# Antibody Fv design against a GemA/Gp16 family phage protein

This site on a GemA/Gp16 family phage protein from Edwardsiella tarda poses a problem of mixed chemistry. One helical stretch holds basic, acidic and neutral polar side chains beside hydrophobic ones, so a binder has to accommodate both charges and nonpolar surface within a small area.

Target sequence: MRSNAIKLIHVARRTLGLDDETYRAMLATVIPGKSSCRDMSLQELKKVINALEDKGFIVKAAKRPRRMTS

Starting Fv: VH: QVQLVQSGAEVKKPGASVKVSCKVSGYSITDIITHWVRQAPGKGLEWMGGFNGGNGNVIYAQKFQGRVTMTEDTSTDTAYMELSSLRSEDTAVYYCATSKIRGYNEGAMRPWGRGTLVTVSS VL: QSALTQPPSASGSPGQSVTISCTGTSSEIGEDSTVSWYQQHPGKAPKLMIYEDDSRASGVPDRFSGSKSGNTASLTVSGLQAEDEADYYCSSSNDDTRIVVFGTGTKVTVL

Predicted complex (target, then binder):
């Protein structure tokens, strides 16, 4: 669980091209007082992923669906 | 600013079907999950299902499996919920509500439509 | 099908605090799920108050706080005001199945 969340954050950082300074500042903004994933709970890590999703990170390369489900 | 405009109140007889619409403005319906939640008079909130506009997946609550169909029309940004084989206990306010598409923590619903009253009576 | 368990009512005097519990199974409330809280005044749609277990929605005063421990989530309303009199619902969403379950609801009365 926790390790999967950390791996996903590393993928997102690479995909979005965040340098270390920008990345650390983002972490501290999302979770005040913390600038390292090591110090975060599982829910805090999920919130970091949610913030990365808001910046355009897509958890997987999903196709846009057809207009109707059937 | 995202807004949800629902279709008007309906009166139905037992055995009929009802189709409620929810027009999304402010965002594309393909960027969100559209949920349907009902509330019988004086009762609590009851989740019926959700449609992921990003990938077309739909999940129905087990209680409604087989009676409910949720669809979307991306050209009009409109979600639909159809409930068949209506009974008197289906009398409720039916809400649409949206959440962001998320890898984790998906399901925080904001905003909500104003609701559509569906009355089922003989 | 099943609903998350909430007390049917809670009350407090102006300026006091109330805490509402929300209990489910381990698949409904736990480390693989997320909890939200909604306020509903009579005749109105629910309003999101807390999301992601303990994050306040935009515009919600800091006297509303959420927490989750084990299979129980809690909403605390401190500094009670008359406008806090409403029905409150928790909800859970499972990160894997995406199934949403609402709680049974709690009527908060401000004495």
């Amino acid at each position: 669980m926790r390790s999967n969340a950390i791996k996903l954050i590393h993928v997102a950082r690479r995909t979005l091209g965040l340098d270390d300074e920008t990345y650390r500042a983002m972490l501290a903004t999302v979770i005040p007082g913390k600038s390292s994933c090591r110090d975060m709970s599982l829910q805090e890590l999920k919130k970091v992923i949610n913030a990365l999703e808001d910046k355009g990170f897509i958890v997987k390369a999903a196709k846009r669906p057809r207009r109707m489900t059937s | 600013q995202v807004q949800l405009v629902q279709s008007g109140a309906e009166v139905k007889k037992p055995g009929a079907s009802v189709k409620v619409s929810c027009k999304v403005s402010g965002y594309s319906i393909t960027d969100i999950i559209t949920h349907w939640v009902r509330q019988a008079p004086g009762k609590g909130l009851e989740w019926m299902g959700g449609f992921n506009g990003g990938n077309g997946n739909v999940i129905y609550a087990q209680k409604f499996q087989g009676r409910v169909t949720m669809t979307e029309d991306t050209s009009t940004d409109t979600a639909y919920m159809e409930l068949s084989s209506l009974r008197s206990e289906d009398t409720a306010v039916y809400y649409c509500a949206t959440s962001k598409i998320r890898g984790y923590n998906e399901g925080a619903m904001r905003p909500w439509g104003r609701g559509t009253l569906v009355t089922v009576s003989s | 099908q099943s609903a998350l368990t909430q007390p049917p009512s809670a009350s407090g005097s102006p300026g006091q605090s109330v805490t509402i519990s929300c209990t489910g199974t381990s698949s409904e409330i736990g480390e693989d799920s997320t909890v939200s809280w909604y306020q509903q005044h009579p005749g109105k749609a629910p309003k999101l108050m807390i999301y992601e277990d303990d994050s306040r929605a935009s515009g919600v005063p800091d006297r509303f706080s959420g927490s989750k421990s084990g299979n129980t989530a809690s909403l605390t309303v401190s500094g009670l005001q008359a406008e806090d009199e409403a029905d409150y619902y928790c909800s859970s969403s499972n990160d894997d199945t995406r199934i949403v379950v609402f709680g049974t609801g709690t009527k908060v009365t401000v004495l």

All structures and binding outcomes here are computer predictions, not measurements. Numbering is sequential along each chain. Binder residues are marked VH or VL; the others are the target's. Each variant is built on and compared with the reference, the best design so far.

## 1. VH position 104

In the model, Y to T at VH position 104 makes the binder far less sticky toward the target. The CDR-H3 tyrosine lies against K46 and I49, and its backbone hydrogen-bonds to N50. The variant cannot be placed reliably, but threonine is probably too short to cover that surface.

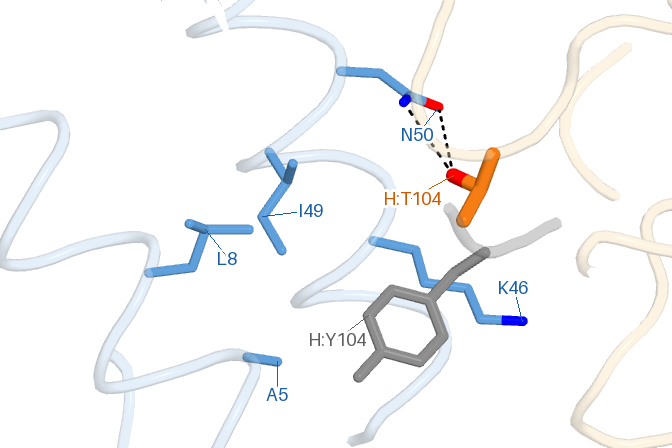
Y to T at VH position 104 near target K46, I49 and N50, with the old side chain gray, the new one orange and target residues blue. Here and below, any dashes link polar atoms that lie close in one sampled model; some don't hold up in repeat predictions, and the text doesn't count them.

## 2. VH position 28

Predicted affinity drops after S to Y at VH position 28. This CDR-H1 serine has no consistent target contact and the variant's pose is uncertain, leaving the loss unexplained.

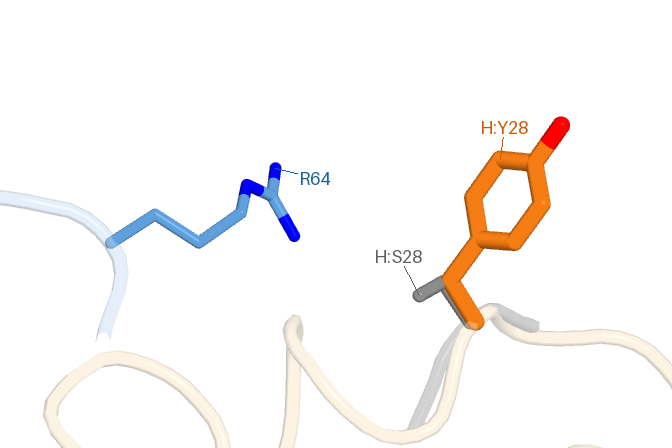
S to Y at VH position 28, overlaid on the earlier pose, with target R64.

## 3. VH position 55

With N to D at VH position 55, the binder is predicted to bind much less tightly. The CDR-H2 asparagine only grazes K63 and P65. An acid might seem suited to a nearby lysine, but no dependable pose emerges, and the cause is unclear.

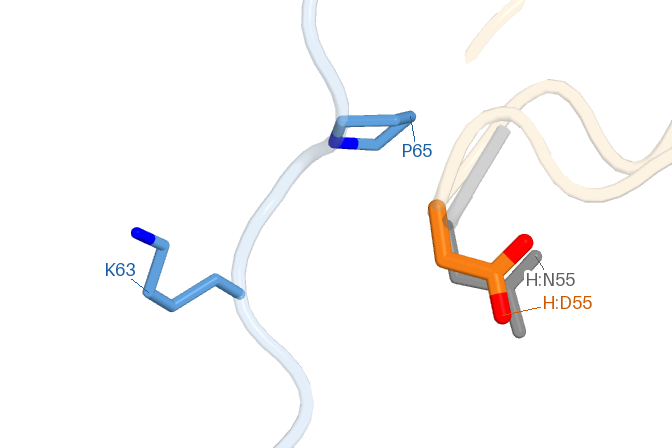
N to D at VH position 55, overlaid on the earlier pose, with target K63 and P65.

## 4. VH position 54

Relative to the reference, G to K at VH position 54 is predicted to strongly disfavor complex formation. The glycine brushes K63 and R64, so added positive charge may be repelled, though the variant's pose is too uncertain to tell.

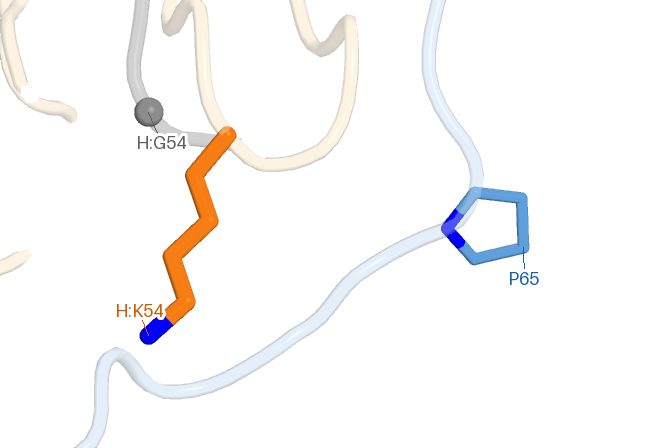
G to K at VH position 54, with target P65.

## 5. VH position 54 and VL positions 53 and 54

This variant combines G to Y at VH position 54, D to E at VL position 53 and D to S at VL position 54; the computed effect on binding is unfavorable. In the reference, VL D53 hydrogen-bonds to Q43 and VL D54 forms a salt bridge with K47. Serine cannot supply that charge, but with three changes and no reliable pose, none can be singled out.

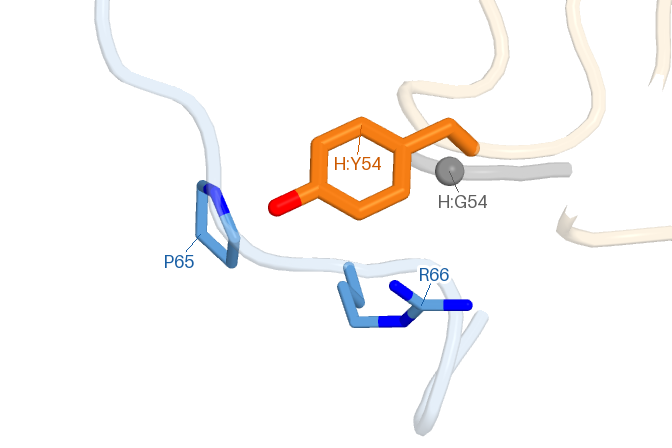
G to Y at VH position 54, with target P65 and R66.

## 6. VH position 103

G to R at VH position 103 makes the modelled binder stickier. Arginine keeps the backbone hydrogen bond to E53 and adds packing against L8, which probably helps: its long aliphatic stem offers surface that glycine lacks. Elsewhere, VH S28 and VH D77 engage R66, and VH T74 reaches the R67 backbone. VH R102 loses its salt bridge with E53, and VH N105 its hydrogen bond to N50. This variant becomes the reference.

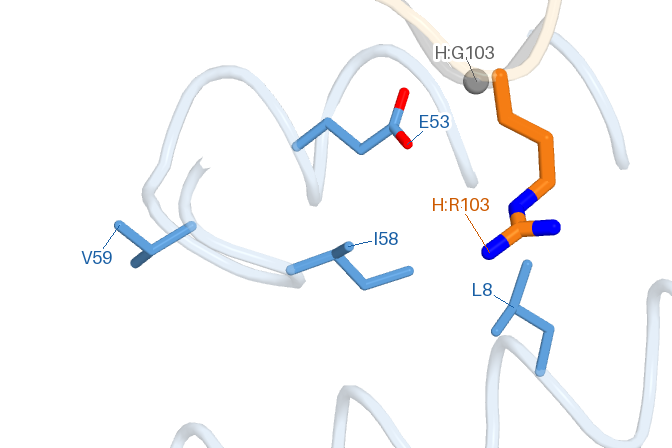
G to R at VH position 103, with target L8, E53, I58 and V59.

## 7. VH positions 51 and 103 and VL position 52

After F to Q at VH position 51, R to V at VH position 103 and E to I at VL position 52, predicted affinity improves. VH Q51 gives up the phenylalanine's contacts with R64, T69 and S70. VH V103 extends the hydrophobic contact from L8 to I49 and V59. VL I52 still rests against K47 and N50, without the glutamate's salt bridge and hydrogen bonds, while VH R102 regains its bridge to E53.

Better nonpolar packing may outweigh the lost contacts, but no change is isolated. All three carry into the new reference.

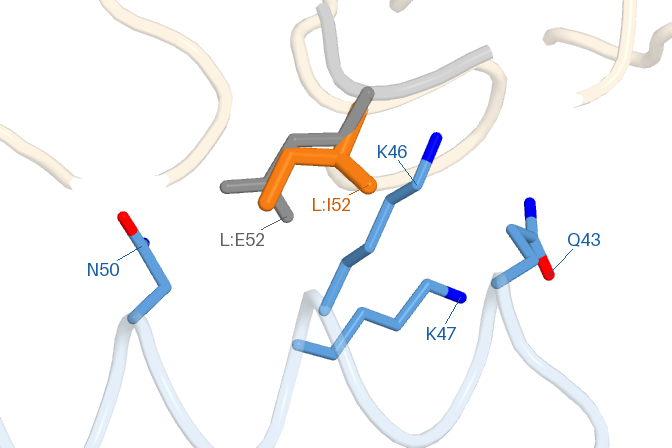
E to I at VL position 52, with target Q43, K46, K47 and N50.

## 8. VH position 104 and VL position 51

With Y to H at VH position 104 and Y to E at VL position 51, the binder is expected to bind less tightly. Histidine still meets K46 and I49 and adds a backbone hydrogen bond to N50, while the VL framework position loses a faint contact with N50. The smaller, more polar ring may cover I49 less well, but either change could be responsible.

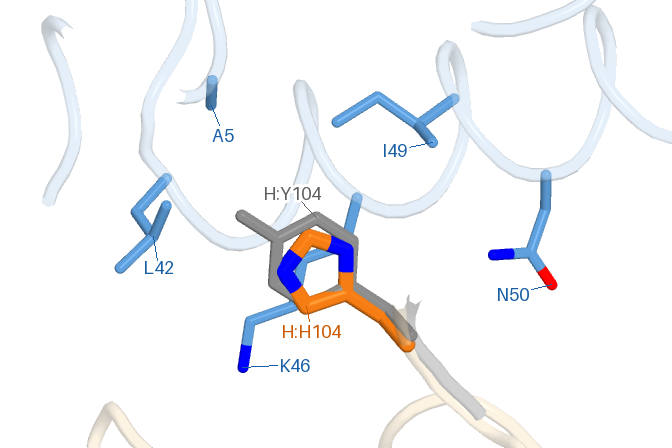
Y to H at VH position 104, with target K46, I49 and N50.

## 9. VH positions 54 and 103

Together, G to I at VH position 54 and V to R at VH position 103 are predicted to favor complex formation. The isoleucine only skims K60 and R64. Arginine retains L8 and the backbone bond to E53 but lets go of I49 and V59, and VH R102 loses some contact with N50. These contacts do not explain the gain. Both changes enter the new reference.

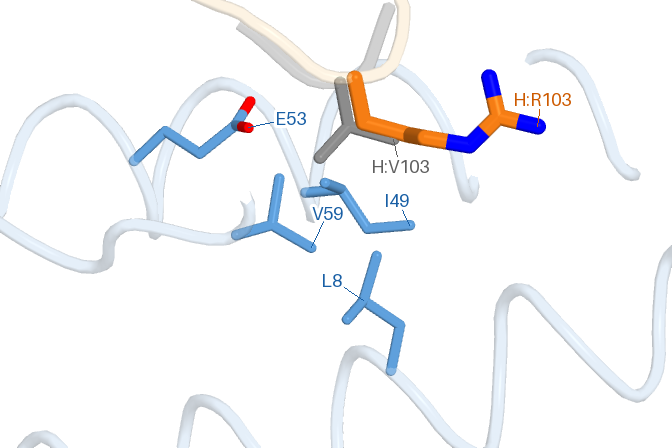
V to R at VH position 103, with target L8, I49, E53 and V59.

## 10. VH position 101

The computed effect of I to P at VH position 101 is about neutral for binding. Proline drops marginal contacts with E53 and K60, and VH R102 gains a hydrogen bond to the N50 backbone. The isoleucine apparently contributes little, and the reference stands.

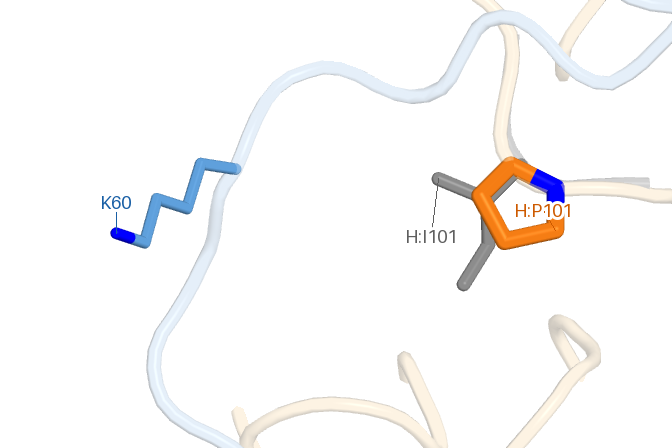
I to P at VH position 101, with target K60.

## 11. VH positions 57 and 102

N to S at VH position 57 with R to K at VH position 102 leaves the modelled binder about as sticky as before. Neither residue at VH position 57 has a lasting target contact. Lysine preserves the hydrogen bond to N50, the packing against E53 and the salt bridge with D54, suggesting that either long cation serves.

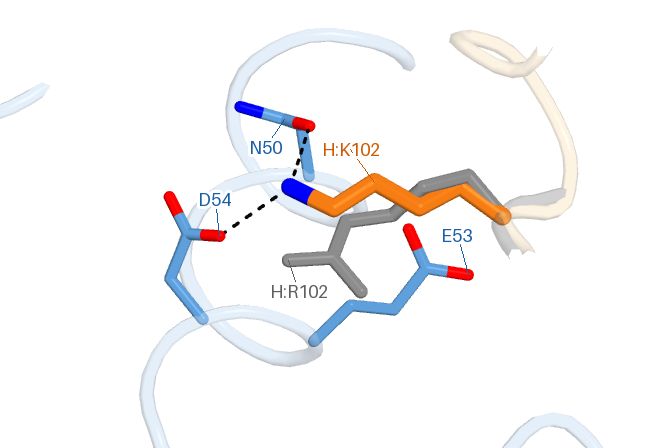
R to K at VH position 102, with target N50, E53 and D54.

## 12. VH positions 57 and 101

Predicted affinity is essentially unchanged after N to S at VH position 57 and I to P at VH position 101. The serine stays off the target and the proline just grazes E53, consistent with both being peripheral.

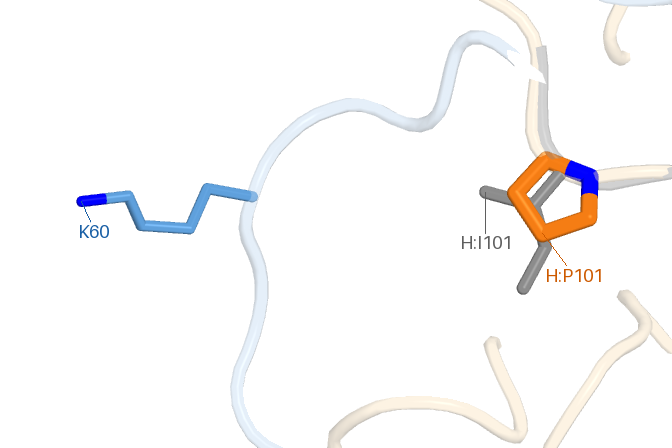
I to P at VH position 101, with target K60.

## 13. VH positions 54, 102 and 106

With I to G at VH position 54, R to K at VH position 102 and E to S at VH position 106, the binder is predicted to bind about as tightly. The pose shifts, yet lysine again holds N50, E53 and D54. Glycine only brushes A62 and K63, and neither residue at VH position 106 engages the target. VH I54 therefore seems dispensable, at least in this combination.

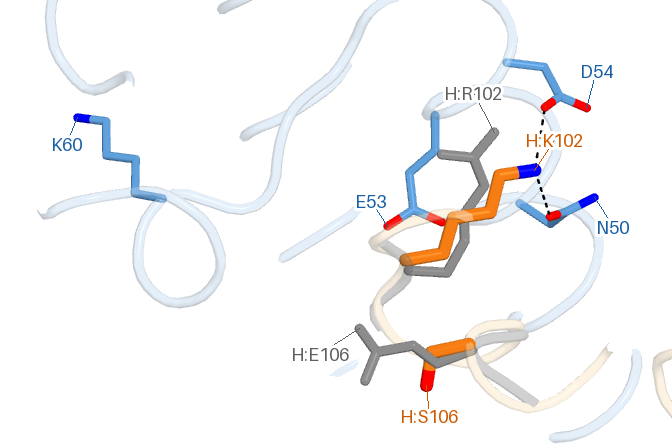
R to K at VH position 102 and E to S at VH position 106, with target N50, E53, D54 and K60.

## 14. VH positions 56 and 104 and VL position 52

Combined, G to A at VH position 56, Y to R at VH position 104 and I to L at VL position 52 are predicted to strongly disfavor complex formation. Leucine reproduces the isoleucine's contacts, and alanine loses only a light touch on T69. Arginine abandons I49 and puts positive charge beside K46, making it the likeliest cause, though it is not tested alone. The pose also shifts, with VH N105 losing its hydrogen bond to N50 and VL S33 its bond to K46, while VH K100 gains a salt bridge with D54.

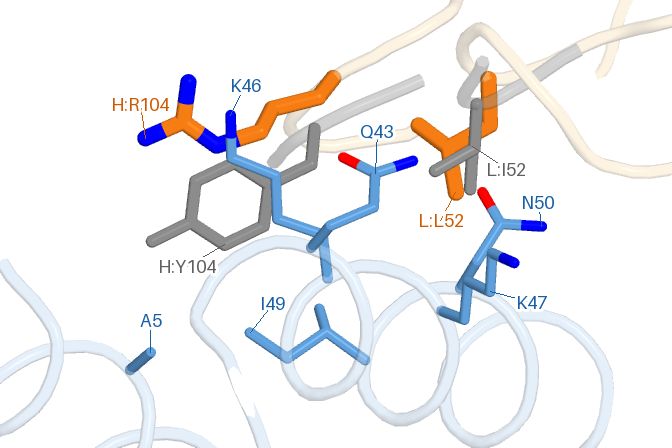
Y to R at VH position 104 and I to L at VL position 52, with target K46, K47, I49 and N50.

## 15. VH position 53

G to R at VH position 53 is computed to be roughly neutral for binding. The pose moves, but neither residue makes steady contact with the target, which may be why so large a side chain is tolerated.

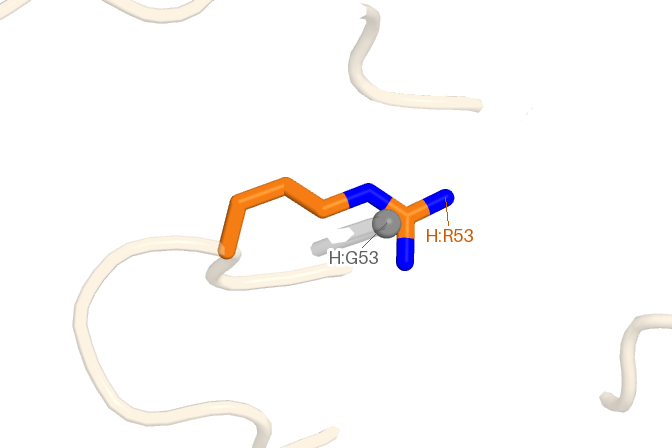
G to R at VH position 53, with the old binder overlaid on the new pose and no target residue close enough to draw.

## The resulting design

Variant 9 is the best overall, with a confidently modelled interface and far better predicted binding than the start. It carries F to Q at VH position 51, G to I at VH position 54, G to R at VH position 103 and E to I at VL position 52.

Final Fv: VH: QVQLVQSGAEVKKPGASVKVSCKVSGYSITDIITHWVRQAPGKGLEWMGGQNGINGNVIYAQKFQGRVTMTEDTSTDTAYMELSSLRSEDTAVYYCATSKIRRYNEGAMRPWGRGTLVTVSS VL: QSALTQPPSASGSPGQSVTISCTGTSSEIGEDSTVSWYQQHPGKAPKLMIYIDDSRASGVPDRFSGSKSGNTASLTVSGLQAEDEADYYCSSSNDDTRIVVFGTGTKVTVL

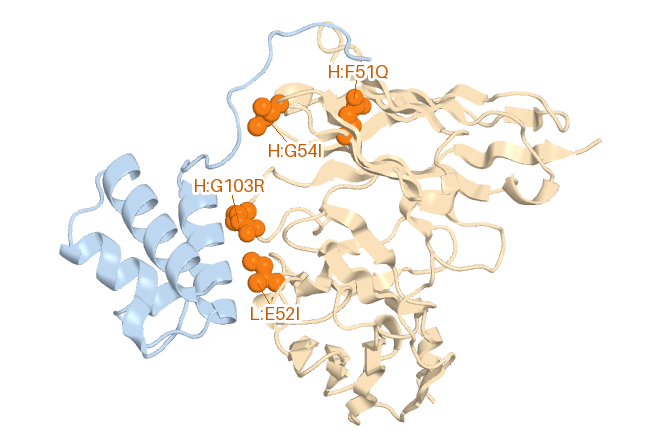
The final complex, with the target pale blue, the binder pale orange and side chains that differ from the start as orange spheres.

## What the target wants

The predictions favor an interface carried by CDR-H3: arginine or lysine at VH position 102 for D54, a side chain that reaches L8 at VH position 103 (arginine in the best design), and tyrosine at VH position 104 over K46 and I49. VH N105 adds a hydrogen bond to N50.

The light chain complements the target's lysines. The acids VL D54 and VL D95 pair with K47 and K46, the backbones of VL E31 and VL S33 hydrogen-bond to K46, and nonpolar VL I52 lies against K47 and N50.

The predictions argue against small, more polar or cationic replacements for VH Y104, although only threonine is tested alone. Lysine at VH position 54, aspartate at VH position 55 and tyrosine at VH position 28 are also best avoided, even though those positions have little or no target contact in the starting design.